Target, 4a-hydroxytetrahydrobiopterin dehydratase from Thiomicrospira: MSGSWRENKNSTTLEAKFLFENYTALRDFLDEVAIVTETANLYPNISFGRDFASLIIYAAGDNLSAAEYKLAEDIQCKYQK

Starting design, a 70-residue minibinder: SEREEISKEELEELAKKAKKKYGIPEDAKIKGVEPSKNGNLIIFLRSKKGVNFIVFPGKKYKLPEEYLNQ

In silico complex, binder last:
């Protein structure tokens, strides 16, 4: 279930939760996400605990577009489990 | 450097806007501000219930010296 992206039914959000062995792995991931989001110019909502991060990508327009799906894929590629 | 230094007022305003934009609880407080590896600011917030949030302000800012020692 770690890294599974879910789309809401009106196609305005993508949501995923990522699990980590420790905070160092979590922080390394968040640093990579910062780079990916800057490149995409799309910034997800991120919450986190000691060993997880929960991300929500919001559609920039009325509905999710190729840019949001690409961002989700690029973030997923930075996750190592 | 071309980075603009962020003031305390600007930092609080960014956090306030992010709370409204992303539905972060209004009681969330700034618990830390750090640069990422590429120099973007990462703002750490925590709600009264202990939920942690991260905000990327989207532009590179220079941290005030006072924040670097806290």
């Amino acid at each position: 279930m770690s890294g599974s992206w879910r789309e809401n039914k009106n196609s305005t959000t993508l949501e995923a939760k990522f699990l980590f062995e420790n905070y160092t792995a979590l922080r390394d991931f968040l640093d990579e996400v910062a780079i990916v989001t800057e490149t995409a110019n799309l910034y997800p909502n991120i919450s986190f605990g000691r060993d997880f991060a929960s991300l929500i990508i919001y559609a920039a327009g009325d509905n999710l577009s190729a840019a949001e799906y690409k961002l989700a894929e690029d973030i997923q590629c930075k996750y190592q489990k | 450097s071309e980075r603009e230094e962020i003031s305390k007022e600007e930092l609080e305003e960014l956090a306030k806007k992010a709370k409204k934009k992303y539905g972060i609880p209004e009681d969330a407080k700034i618990k830390g501000v750090e640069p990422s590896k590429n120099g973007n600011l990462i703002i750490f917030l925590r709600s009264k219930k202990g939920v942690n949030f991260i905000v990327f302000p989207g532009k590179k800012y220079k941290l005030p010296e006072e924040y670097l020692n806290q």

The site on the target has a helical face, including R27, L30, D31, A34, I35 and E38, beside a strand running from N45 to F48. Target Y43 and P44 lie in the loop before that strand, and Y58 in another strand. The binder's third strand pairs with the target's N45 to F48 stretch, backbone to backbone. None of these binders has been made or assayed, so structures and outcomes alike are computed. The starting sequence is the first working design.

Design 1 changes N to L at position 38, a binder loop residue resting against target I35. Predicted binding is essentially unchanged. Leucine still meets I35, while binder K37 loses its contact with target D31. Extra hydrophobicity seems to offer no net gain here, and asparagine stays.

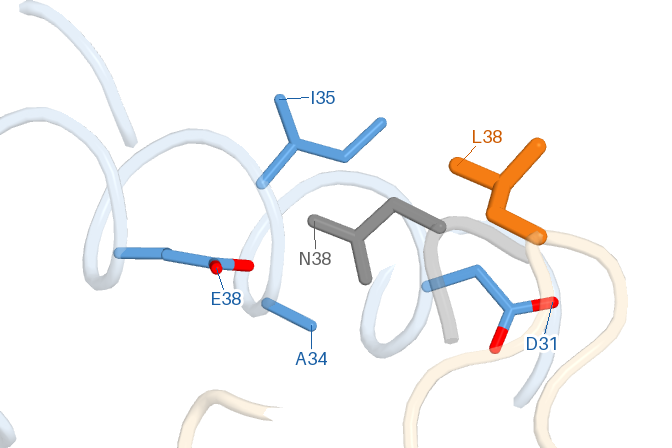
N to L at position 38 near target D31, I35 and E38, with the old side chain gray, the new one orange and target residues blue. Here and below, any dashes link polar atoms that lie close in one sampled model; the text goes by what most predictions agree on, which may be fewer bonds.

Design 2 makes two strand substitutions, E to W at position 34 and N to Y at position 52. Binder E34 forms a salt bridge with target R27. Binder N52 lies against target F48, hydrogen bonding to its backbone through both main chain and side chain. The pair is expected to hurt, and no reliable bound arrangement emerges. Lost polar bonds or added bulk at either position could be responsible.

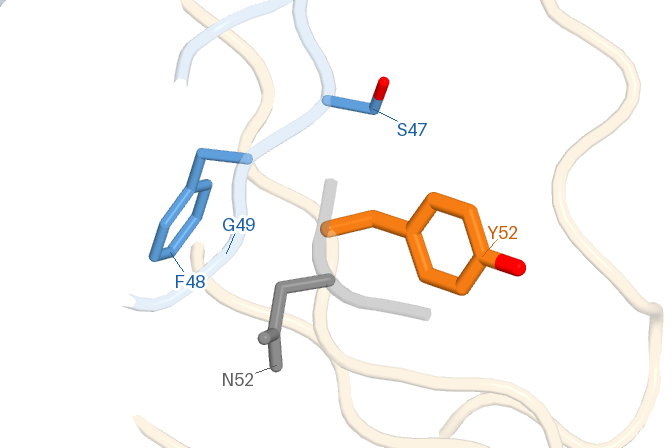
N to Y at position 52, overlaid on the earlier design's pose near target S47, F48 and G49.

Design 3 changes N to L at position 52 and F to V at position 53, third-strand neighbors that contact target F48 and S47, respectively. This is predicted to weaken binding. The binder's placement becomes uncertain, so contacts cannot show which substitution matters.

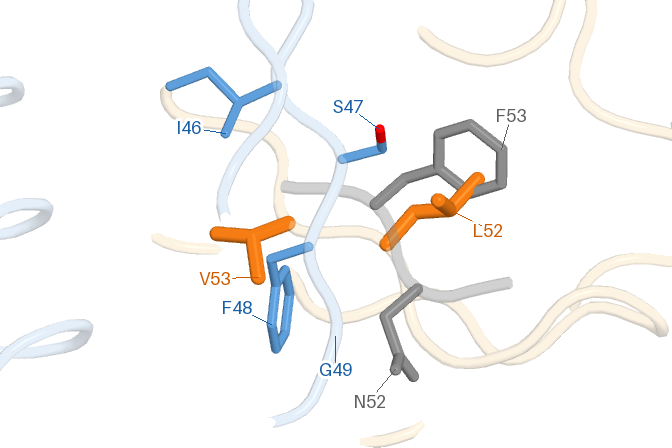
N to L at position 52 and F to V at position 53, overlaid on the earlier pose beside target S47 and F48.

Design 4 changes Y to F at position 22, in the first helix, and F to M at position 44, in the second strand. Binder Y22 hydrogen bonds to the backbone of target Y43 and contacts N45, while binder F44 leans on target F48. Weaker binding is predicted, with no dependable geometry from which to read a cause.

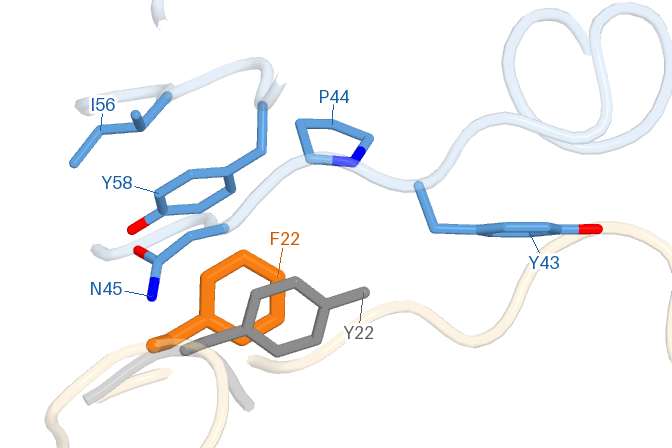
Y to F at position 22, overlaid on the earlier pose near target Y43, N45 and Y58.

Design 5 changes only N to L at position 52, opposite target F48. This alone is expected to hurt, and the complex is poorly defined. A likely reason is that leucine lacks the amide with which asparagine bonds to the target's backbone.

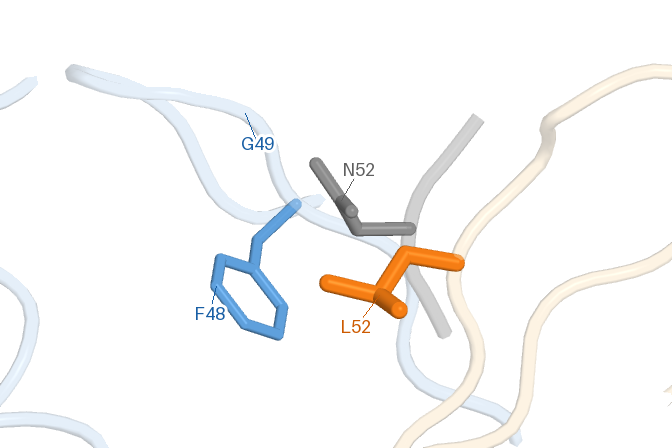
N to L at position 52 beside target F48 and G49.

Design 6 changes F to Y at position 53 and I to A at position 54. Binder F53 touches target S47, while I54 contacts target L30, I46 and F48 and pairs with the I46 backbone. The combination is predicted to strengthen binding greatly and becomes the working design. Tyrosine stays on S47, alanine gives up only L30, and binder F56 now reaches target T37. A smaller side chain may let the binder settle more closely, though this design cannot separate the two substitutions.

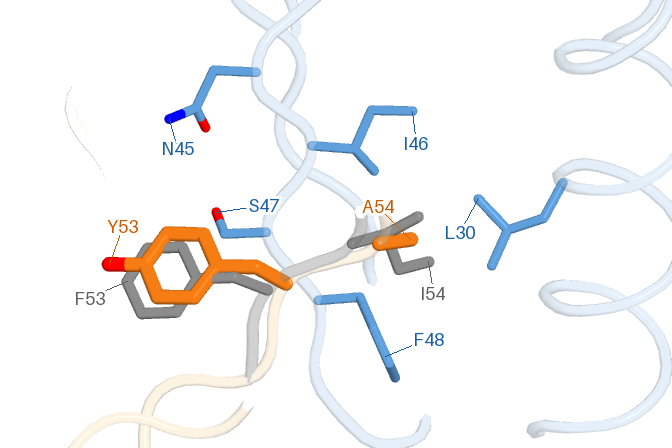
F to Y at position 53 and I to A at position 54, with target L30, I46, S47 and F48.

Design 7 changes A to E at position 54, where the methyl group sits against target I46 and F48. This is expected to hurt badly. The binder cannot be placed with confidence, plausibly because a larger, charged group would be buried among nonpolar residues.

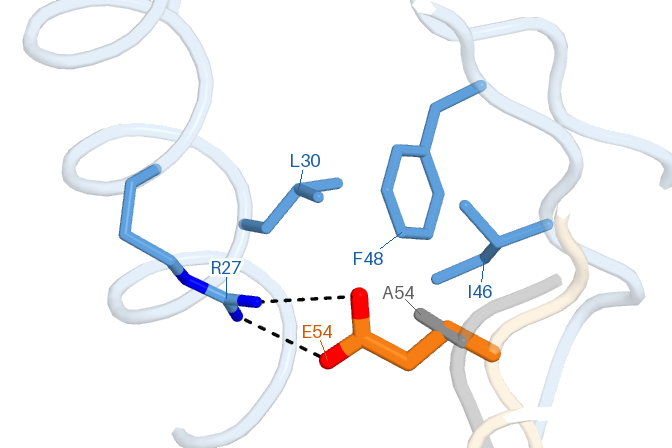
A to E at position 54 near target L30, I46 and F48.

Design 8 combines N to L at position 52 with A to E at position 54, replacing the residues paired with target F48 and I46. Predicted binding falls sharply, again without a trustworthy structure. This fits the cost each substitution carries alone.

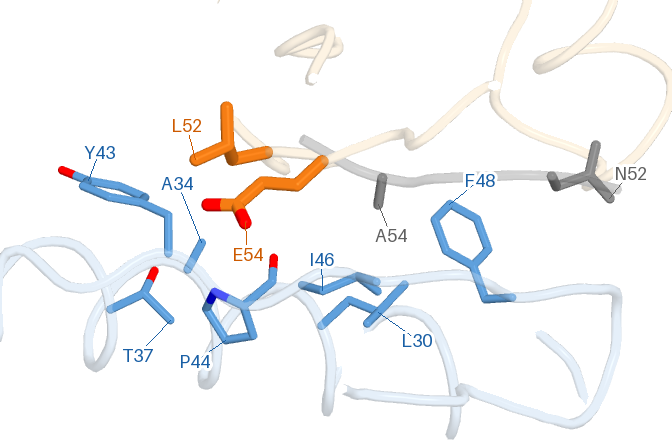
N to L at position 52 and A to E at position 54, with target L30, I46 and F48.

Design 9 changes G to E at position 58, a binder loop residue that only grazes target Y43. The substitution is expected to help and joins the working design. Glutamate lies against Y43, perhaps supplying contact surface that glycine lacks. Elsewhere, binder Y22 gains contact with target P44, binder S36 trades simple contact with target D31 for a hydrogen bond, and binder N38 replaces N40 in bonding to target E38. These shifts may also contribute.

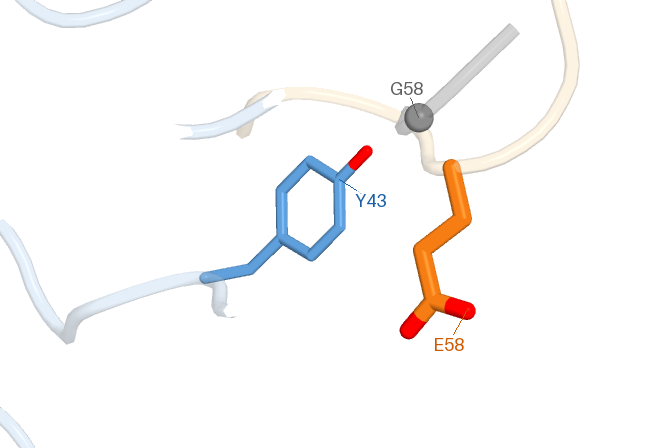
G to E at position 58 beside target Y43.

Design 10 changes Y to N at position 53, which rests on target S47, and A to T at position 54, which faces target I46 and F48. Together they are predicted to weaken binding severely, and the bound position is unresolved. Branched threonine may crowd the paired strands, or the lost aromatic ring may matter.

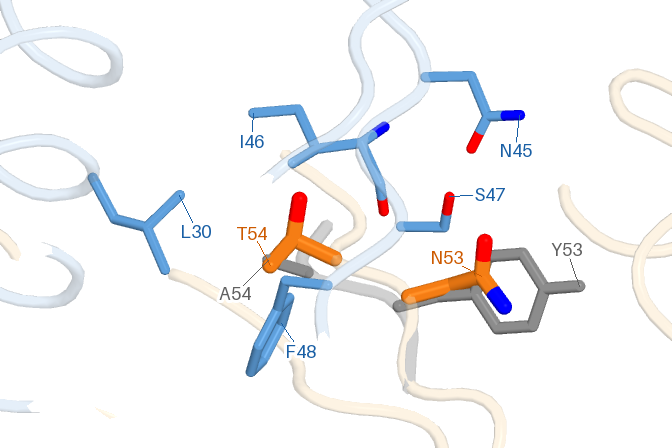
Y to N at position 53 and A to T at position 54 near target I46, S47 and F48.

Design 11 changes N to L at both positions 38 and 52. Binder N38 touches target I35 and bonds to target E38, while binder N52 bonds to target F48. Much weaker binding is expected. The leucines keep the I35 and F48 contacts and the backbone pairing, but both side-chain hydrogen bonds vanish, as does the one from binder S36 to target D31. Nonpolar contact apparently cannot replace these bonds.

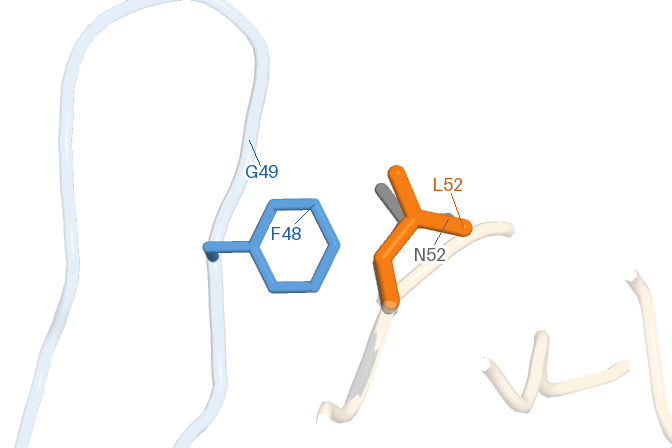
N to L at position 52 with target F48 and G49.

Design 12 changes I to M at position 42 and Y to F at position 53. Binder I42, in the second strand, just brushes target R27, L30 and D31, and binder Y53 meets target S47. The predicted effect is neutral, so neither is kept. Methionine makes fuller contact with R27 and L30, and phenylalanine stays on S47. Unless the effects cancel, the tyrosine hydroxyl seems dispensable.

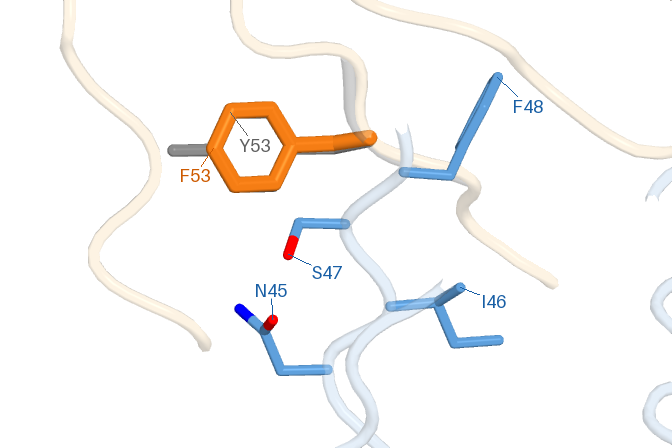
Y to F at position 53 along target N45 to F48.

Design 13 changes R to Y at position 3, a loop residue with no lasting target contact, and Y to L at position 22. Binder Y22 touches target Y43, P44, N45 and Y58, with hydrogen bonds to Y43 and N45. The pair is predicted to strengthen binding, and both enter the working design. Leucine gives up Y43, keeps the rest and adds a bond from its backbone to target Y58. Binder Y3 makes no steady contact either, so a better fit at position 22 is plausible, although neither substitution is tried alone.

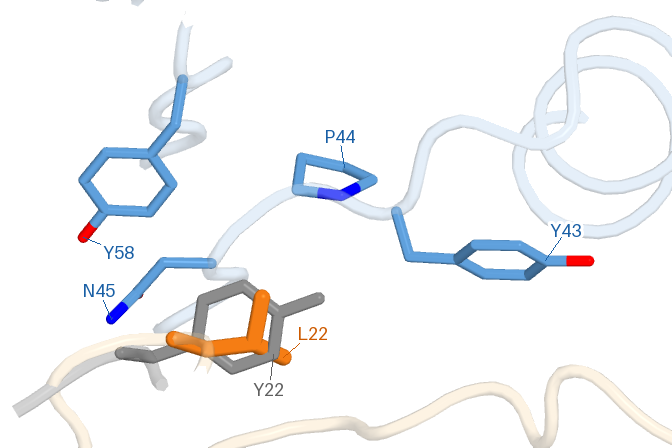
Y to L at position 22 among target Y43, P44, N45 and Y58.

Design 14 changes L to I at position 22, against target P44, N45 and Y58. Binding is expected to stay about level. Isoleucine reproduces the contacts and backbone bonds, suggesting that either aliphatic shape fits. Leucine remains.

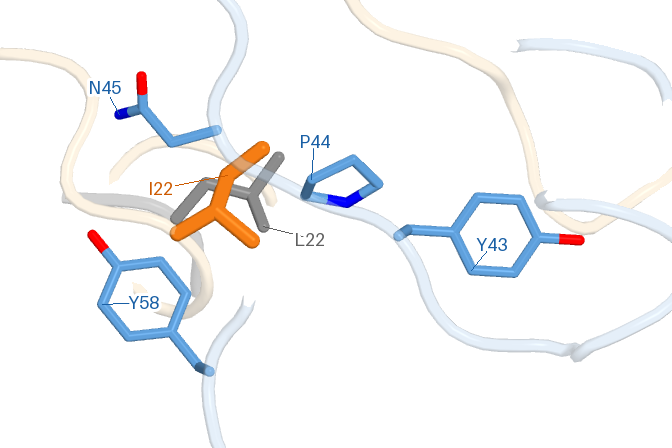
L to I at position 22 near target P44, N45 and Y58.

Design 15 changes A to L at position 54, next to target I46 and F48. This is predicted to weaken binding. Leucine reaches target L30 and preserves the strand pairing, but the side chains of binder S36 and N52 lose their bonds to target D31 and F48. The added bulk probably nudges neighboring contacts out of alignment.

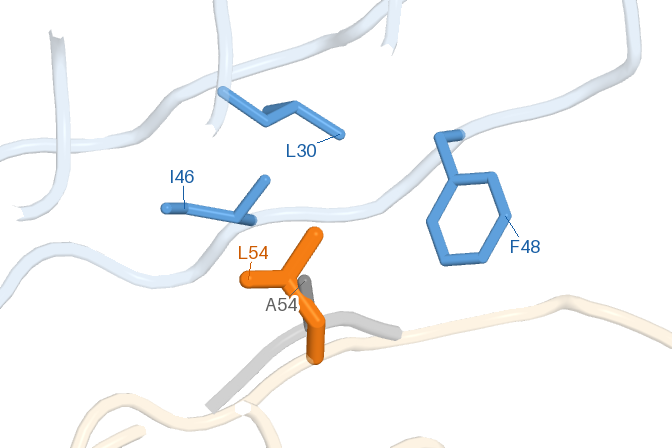
A to L at position 54 with target L30, I46 and F48.

Design 16 changes S to Y at position 36, in the first strand, and N to F at position 38. The original residues hydrogen bond to target D31 and E38, respectively. The pair is expected to hurt and is not kept. Tyrosine covers target D31 and A34 and bonds to E38, while phenylalanine meets target I35. The rings seem a poor exchange for small polar groups facing these acidic residues, though their separate effects are unknown.

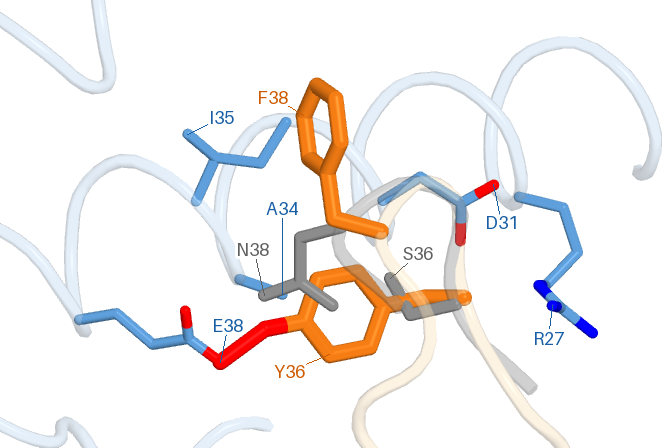
S to Y at position 36 and N to F at position 38 near target D31, A34, I35 and E38.

The best of the series is design 13, predicted to bind far more strongly than the start. It carries R to Y at position 3, Y to L at 22, F to Y at 53, I to A at 54 and G to E at 58.

Final sequence: SEYEEISKEELEELAKKAKKKLGIPEDAKIKGVEPSKNGNLIIFLRSKKGVNYAVFPEKKYKLPEEYLNQ

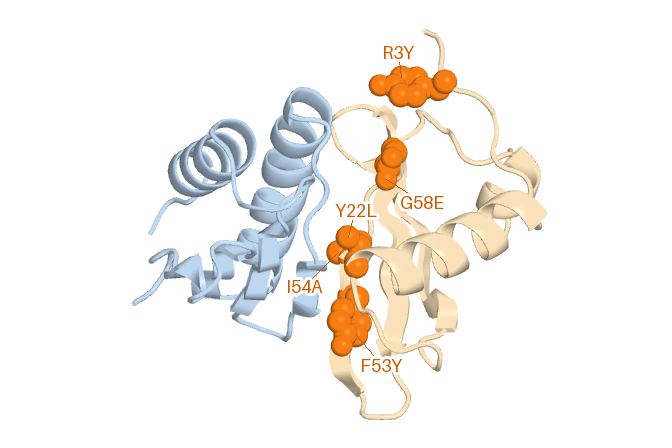
The whole final complex, with the target pale blue, the binder pale orange and side chains that differ from the start as orange spheres.

For this target, the predictions favor a binder strand paired with target I46 and F48. It carries asparagine at position 52 to bond to the target backbone, an aromatic ring at 53 over target S47, and alanine at 54. Around it, binder F44 covers target L30 and F48, and binder F56 sits among target V33, A34, T37, Y43 and I46, although F56 is never varied.

The predictions also favor glutamate over glycine at position 58, against target Y43, and accept leucine or isoleucine at 22. Along the target helix, the preferred design is largely polar: binder S36 and N38 hydrogen bond to target D31 and E38, while binder E34 and K60 form salt bridges with target R27 and E38. The predictions argue against bulk or negative charge at 54, leucine at 52, and aromatic rings at both 36 and 38. Extra nonpolar contact is not expected to help when it costs hydrogen bonds like these.